Designing a minibinder for an archaeal HypC/HybG/HupF family hydrogenase formation chaperone

Target sequence: MCLAIPGKIIKIDGDTATIDYDGITKTAKITLITPKIGDHVLVHAGFAIEILKNKEKTNKLLENINDNK

Starting binder sequence: SLREVLRSVQRLQRRVQEILEKRPEDESDEEFARKIRRAVEEVAREASDSAARDFMRSLIRQVAAAGEMSAESVREFLSILERIARALERRLS

Computed backbone of the complex, before any changes:
Amino acid sequence: MCLAIPGKIIKIDGDTATIDYDGITKTAKITLITPKIGDHVLVHAGFAIEILKNKEKTNKLLENINDNK
Amino acid sequence: SLREVLRSVQRLQRRVQEILEKRPEDESDEEFARKIRRAVEEVAREASDSAARDFMRSLIRQVAAAGEMSAESVREFLSILERIARALERRLS
Repeated sequence: MCLAIPGKIIKIDGDTATIDYDGITKTAKITLITPKIGDHVLVHAGFAIEILKNKEKTNKLLENINDNK
Repeated sequence: SLREVLRSVQRLQRRVQEILEKRPEDESDEEFARKIRRAVEEVAREASDSAARDFMRSLIRQVAAAGEMSAESVREFLSILERIARALERRLS
């Protein structure tokens, strides 16, 4: 089972957000937190679960994904 | 309601922790995954409102997609449930 994955909110439509994962988009529910367009969030089971507001935390997660270039 | 989602997450945490603690050493990862899926399904059935049921159904889909679960994978799942519970607690406070 995978850990939560980070993505960027690019659109909000009610309780559903469109999340960008480096060019691939998928929707997620935003009923557990209150994010804004432009926020980076962790997503698990189709729900956004945490807003990534710390630059170090966000950069570390993104670098781990990008290390597999 | 968010309180009912939190209550469901907490029930699931307790049940999954118990399954992990009581795991026989000779149990396959497939059998282990079945126990975890059953726990998620039981908590989903007990959920009292639609928000809690919808959230639990999403977990059922994710666990079913896994197929097999190691003890390490279940510990990761518990860690994610803890993060969800903390997010809900912050929202409700």

Nothing here is measured in a lab: every structure and every effect is a computer prediction.

1. What do Met69 to Ile, in a binder loop, and Ala87 to Leu, in helix 4, do? Result: The variant scores below the starting design, which remains the incumbent, or best design so far. Neither is placed reliably on the target, so contacts cannot explain the difference.

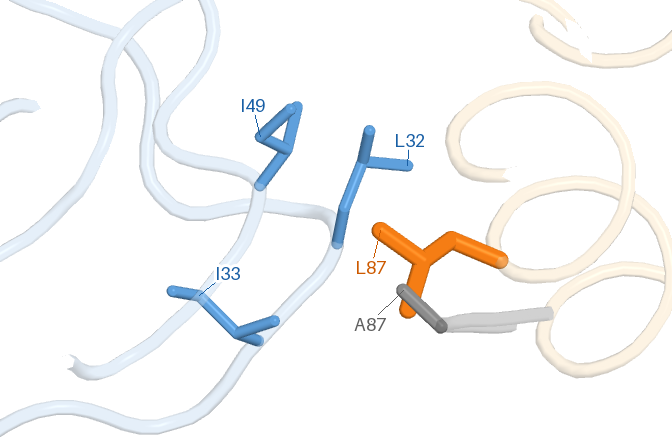
Ala87 to Leu near target Leu32, Ile33 and Ile49, with the old side chain gray, the new one orange and target residues blue. Each close-up shows one of several predicted models, with close polar atoms joined by dashes; a bond that most other predictions lack is treated as absent in the text.

2. What about binder Ala87 to Thr alone? Result: The mutation is predicted to be beneficial and is kept. The binder now has a well-defined placement, with Thr87 hydrogen bonding to the backbone of target Ile49. A small hydroxyl side chain may anchor helix 4 to this strand in a way alanine and leucine cannot.

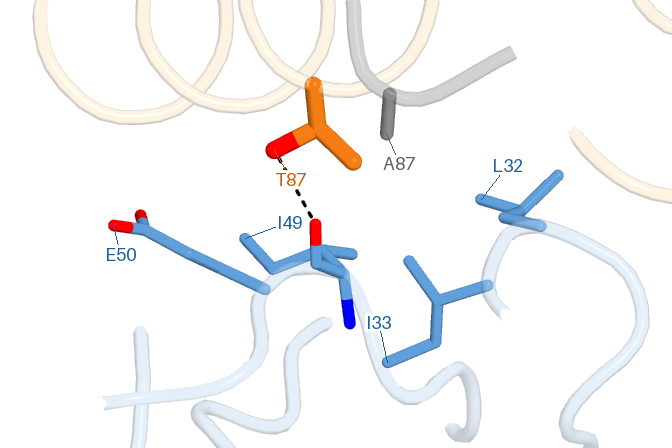
Ala87 to Thr beside target Leu32, Ile33, Ile49 and Glu50.

3. How do Arg83 to Phe and Leu88 to Met fare in binder helix 4? Result: Computed binding goes down sharply, and the docking becomes uncertain. In the incumbent, Arg83 forms a salt bridge with target Glu50 and touches target Leu61, while Leu88 rests against target Leu32. Losing the charge pair is a plausible cause, but either mutation could be responsible.

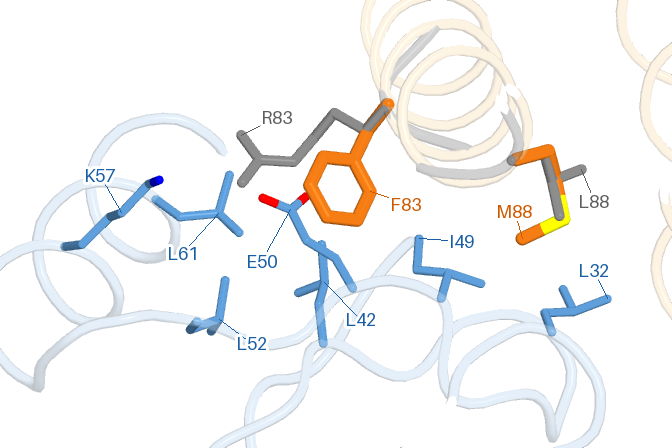
Arg83 to Phe and Leu88 to Met, overlaid on the earlier pose, near target Leu32, Glu50 and Leu61.

4. What follows from Ser58 to Ala and Leu59 to Asn in binder helix 3? Result: The variant scores far above the incumbent and replaces it. Ala58, like serine, lies against target Ala45 and Phe47, while Asn59 turns a packing contact with target His44 into a hydrogen bond. Binder Phe55 also reaches His44, and binder Glu76 gains a hydrogen bond to the target's Leu3 backbone. Each new side chain seems to match its neighbors' polarity, though their separate contributions are unknown.

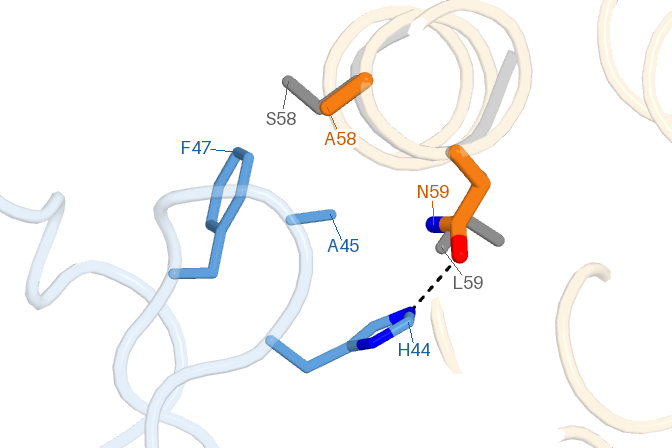
Ser58 to Ala and Leu59 to Asn with target His44, Ala45 and Phe47.

5. What is the effect of Arg91 to Tyr in binder helix 4? Result: It is predicted to be strongly deleterious. Arginine hydrogen bonds to the target's Thr34 and Leu32 backbone and lies along Leu32 and Ile33. Tyrosine keeps only the Ile33 contact, and binder Phe55 leaves target His44. The rigid ring probably cannot mimic arginine's flexible reach to hydrogen-bond partners.

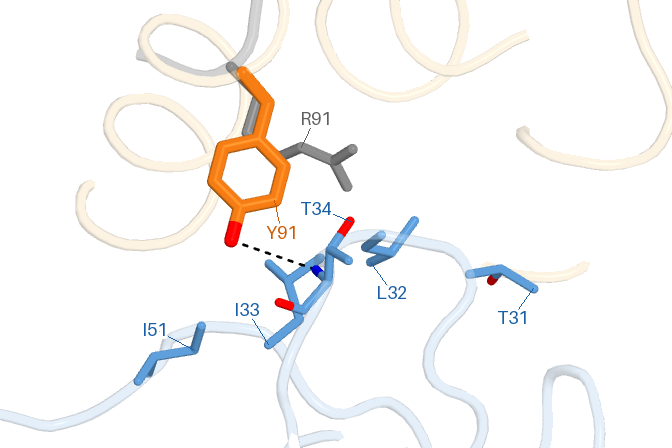
Arg91 to Tyr beside target Leu32, Ile33 and Thr34.

6. How does Glu76 to Met, in the same binder helix, compare? Result: The mutation is predicted to be neutral and is not kept. The hydrogen bond to the target's Leu3 backbone disappears, and methionine only grazes target Met1 and Leu3. Binder Phe77 also loses touch with Leu3, so these contacts appear dispensable here.

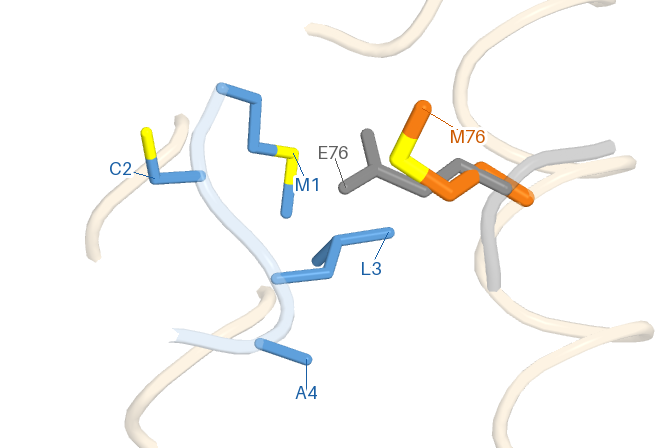
Glu76 to Met near target Met1, Cys2, Leu3 and Ala4.

7. What happens with Phe77 to Trp in binder helix 4? Result: Computed binding goes down. Phenylalanine touches target Leu3 and His44, but tryptophan touches only Leu3. Binder Phe55, Glu76 and Arg83 also lose interactions with target His44, the Leu3 backbone and Leu42, respectively, suggesting that the larger ring shifts its neighbors.

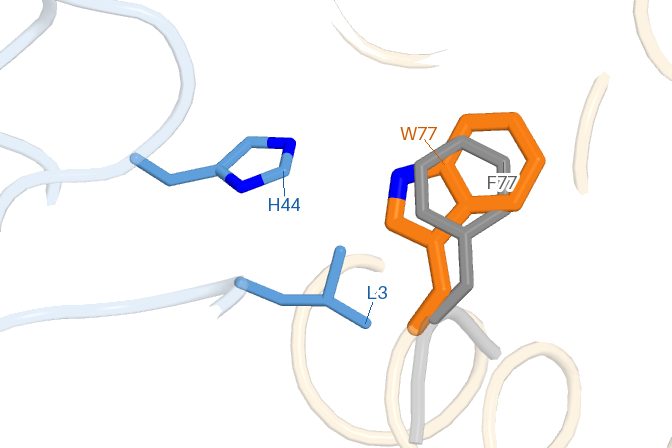
Phe77 to Trp with target Leu3 and His44.

8. And binder Asp54 to Lys, in helix 3, with Phe77 to Leu? Result: This pair scores below the incumbent. Position 54 just brushes target Phe47 either way. Leu77 holds target Leu3 but misses His44, as binder Phe55 now does too. Leucine may lack the ring's reach, although the charge reversal could also matter.

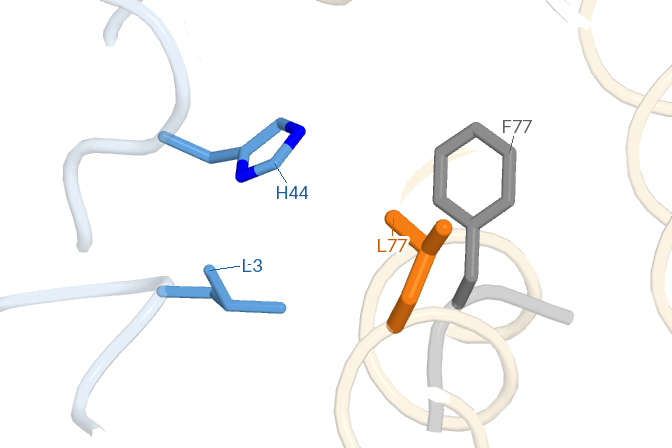
Phe77 to Leu with target Leu3 and His44.

9. What does binder Ala58 to Leu do? Result: Computed binding drops steeply. Leucine keeps target Phe47 but loses Ala45, and binder Phe55, Gln62 and Arg91 lose packing against target His44, Ala45 and Ile33, respectively. Helix 3 probably sits too close to the target here for a bulky side chain.

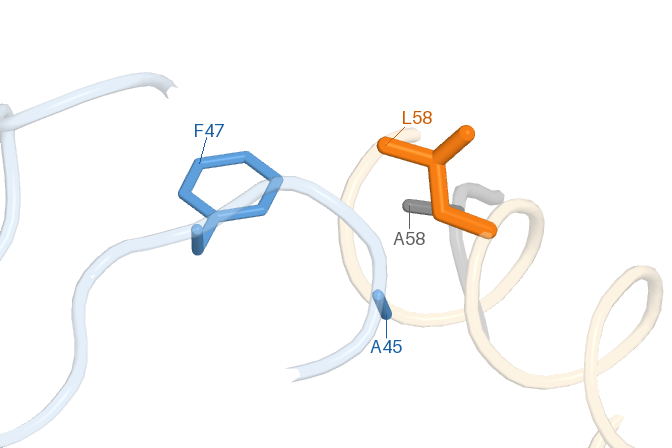
Ala58 to Leu beside target Ala45 and Phe47.

10. How does binder Phe77 to Tyr fare? Result: The variant scores about level with the incumbent, which stays. Tyrosine preserves the contacts with target Leu3 and His44, though binder Arg91 slips off target Ile33. A single aromatic ring seems to fit, with or without a hydroxyl.

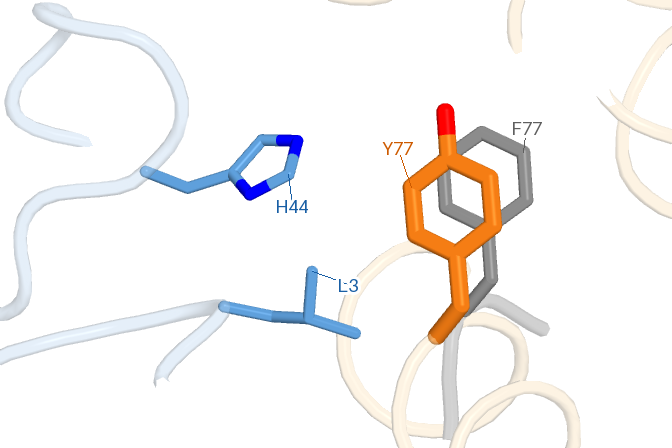
Phe77 to Tyr with target Leu3 and His44.

11. What comes of Asp54 to Glu and Phe55 to Arg in binder helix 3? Result: Together they are predicted to be highly deleterious, leaving no dependable model of the complex. In the incumbent, Asp54 only skims target Phe47, whereas Phe55 nestles among target Leu32, His44 and Phe47. Putting a charge in that largely nonpolar site is the likely cost, though Arg55 is not tested alone.

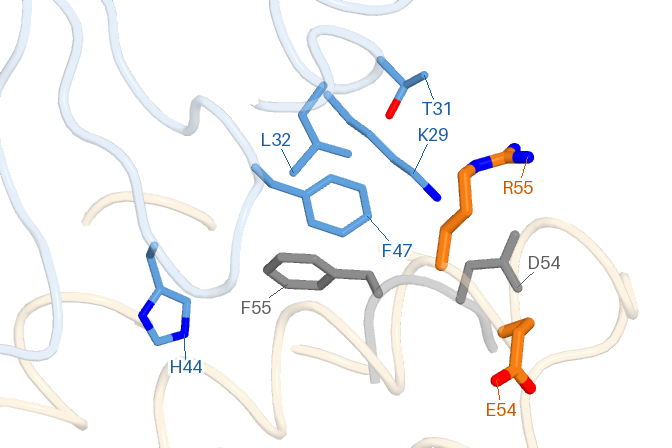
Phe55 to Arg and Asp54 to Glu, overlaid on the earlier pose, near target Lys29, Leu32, His44 and Phe47.

12. What if binder Asp54 to Glu comes with Ile84 to Val, in helix 4? Result: Computed binding goes up, and both mutations carry forward. Glu54 forms a salt bridge with target Lys29 and leans on target Phe47, plausibly thanks to its extra carbon. Val84 contacts target Ile49 as isoleucine does. The salt bridge is a tempting explanation, but neither mutation is isolated.

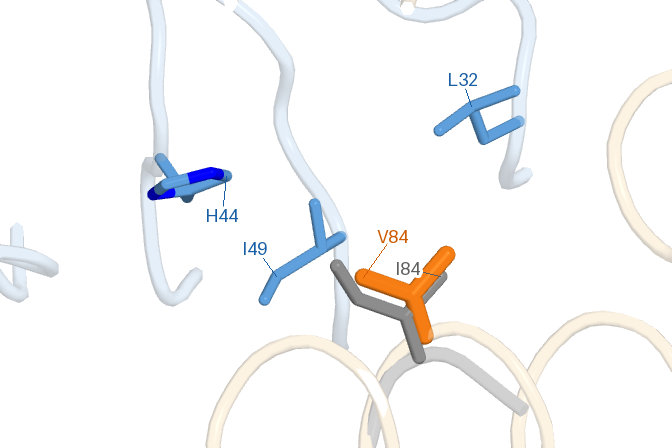
Ile84 to Val near target Leu32, His44 and Ile49.

13. How do Asn59 to Ile and Gln62 to Tyr affect binder helix 3? Result: The variant scores far below the incumbent and cannot be docked with confidence. In the incumbent, Asn59 hydrogen bonds to target His44, and Gln62 lies against target Leu3 and Ala45, bonding to their backbones. Lost hydrogen bonds or added bulk could be to blame.

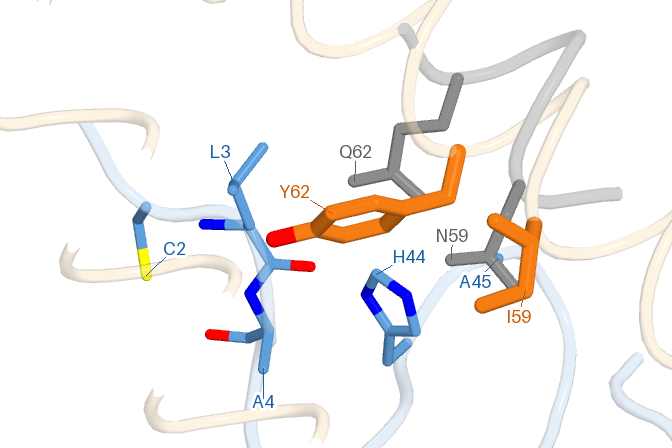
Gln62 to Tyr and Asn59 to Ile, overlaid on the earlier pose, near target Leu3, His44 and Ala45.

14. What about binder Phe55 to Leu with Arg83 to Lys? Result: A large fall in computed binding follows. Lys83 retains both the salt bridge to target Glu50 and the contact with target Leu42. Leu55 keeps target Phe47 but loses Leu32 and His44. Binder Ala58 also leaves Phe47, and binder Gln62 loses its hydrogen bond to target Ala45. This points toward the missing ring, without proving it.

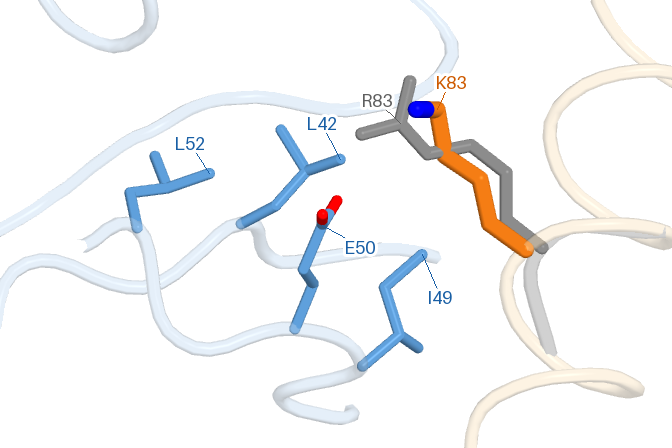
Arg83 to Lys beside target Leu42, Ile49, Glu50 and Leu52.

15. What does binder Arg91 to Tyr do in the present incumbent? Result: Again it is predicted to be strongly deleterious. Tyrosine touches target Thr31 and Leu32 but gives up the hydrogen bond to the Leu32 backbone. Binder Glu54 loses target Lys29 and Phe47, and binder Phe55 trades target Leu32 for Ala45. New contacts from binder Val84 to target His44 and binder Thr87 to target Leu32 apparently do not compensate.

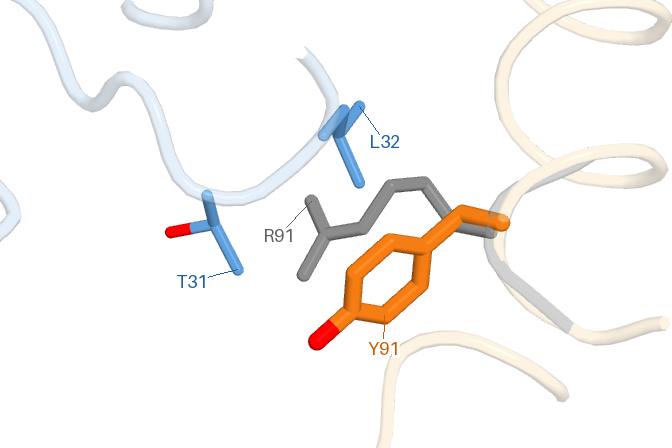
Arg91 to Tyr near target Thr31 and Leu32, with the old binder overlaid on the new pose.

16. What is the effect of binder Phe77 to Asp? Result: Computed binding goes far down. Aspartate touches target Met1 instead of Leu3 and His44. Binder Phe55 loses His44 as well, and binder Gln62 no longer bonds to the Leu3 backbone. A short, charged side chain seems unable to fill the ring's place.

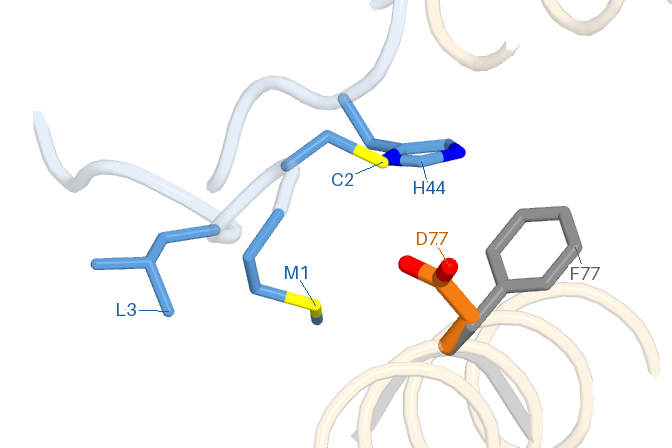
Phe77 to Asp near target Met1, Cys2, Leu3 and His44.

17. How do binder Ala58 to Leu and Arg83 to Tyr fare together? Result: They score far below the incumbent, with no clear binding position. Ala58 otherwise sits against target Ala45 and Phe47, and Arg83 against target Leu42 and Glu50. Leu58 is already deleterious alone in variant 9, so any extra cost of removing the salt bridge is unknown.

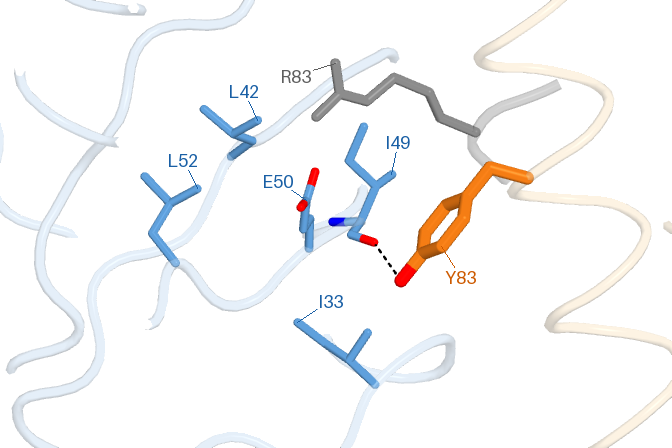
Arg83 to Tyr beside target Leu42, Ile49 and Glu50.

18. What happens with binder Gln62 to Met and Glu76 to Met? Result: The pair is predicted to be neutral, and the incumbent stays. Hydrogen bonds to the backbones of target Leu3 and Ala45 vanish. However, both methionines touch Leu3, Met62 reaches target His44, and binder Val5 meets target Leu32. Nonpolar packing may offset the lost bonds.

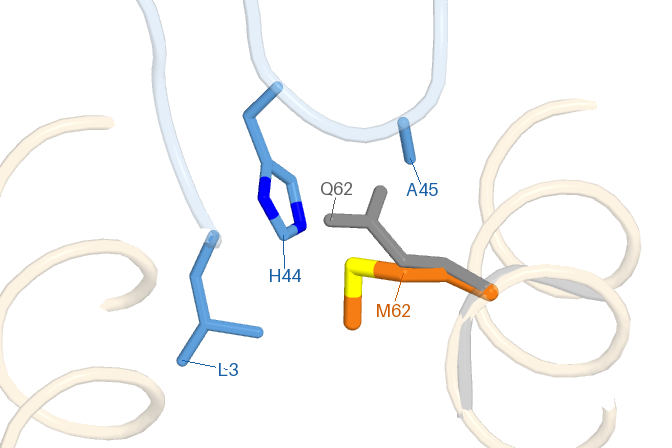
Gln62 to Met near target Leu3, His44 and Ala45, with the old binder overlaid on the new pose.

The best design is variant 12, carrying Asp54 to Glu, Ser58 to Ala, Leu59 to Asn, Ile84 to Val and Ala87 to Thr. It scores far above the start and has a confidently predicted interface.

Final binder sequence: SLREVLRSVQRLQRRVQEILEKRPEDESDEEFARKIRRAVEEVAREASDSAAREFMRANIRQVAAAGEMSAESVREFLSILERVARTLERRLS

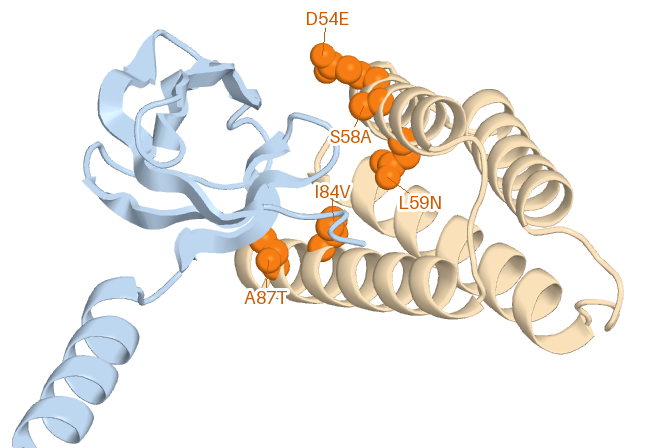
The final complex, with the target pale blue, the binder pale orange and side chains that differ from the start as orange spheres.

What does this target want from a binder? The predictions favor close packing of helices 3 and 4 around target His44, with phenylalanine at binder position 55, phenylalanine or tyrosine at 77, and a small residue at 58. Loss of the contact between binder Phe55 and target His44 recurs in poorer variants. Binder Ile80, Val84 and Leu88 extend the nonpolar surface.

Around that core, the favored design has polar partners for the target: Asn59 for His44, Thr87 and Arg91 for the Ile49 and Leu32 backbones, and Glu54 and Arg83 for the charges of Lys29 and Glu50. Of these, only Thr87 and Arg91 are supported by single mutations. Binder position 76 tolerates methionine, as does 62 alongside it. The predictions disfavor bulk at 58, tyrosine at 91, and tryptophan or aspartate at 77. They also argue, from paired mutations only, against removing the ring at 55 or the positive charge at 83.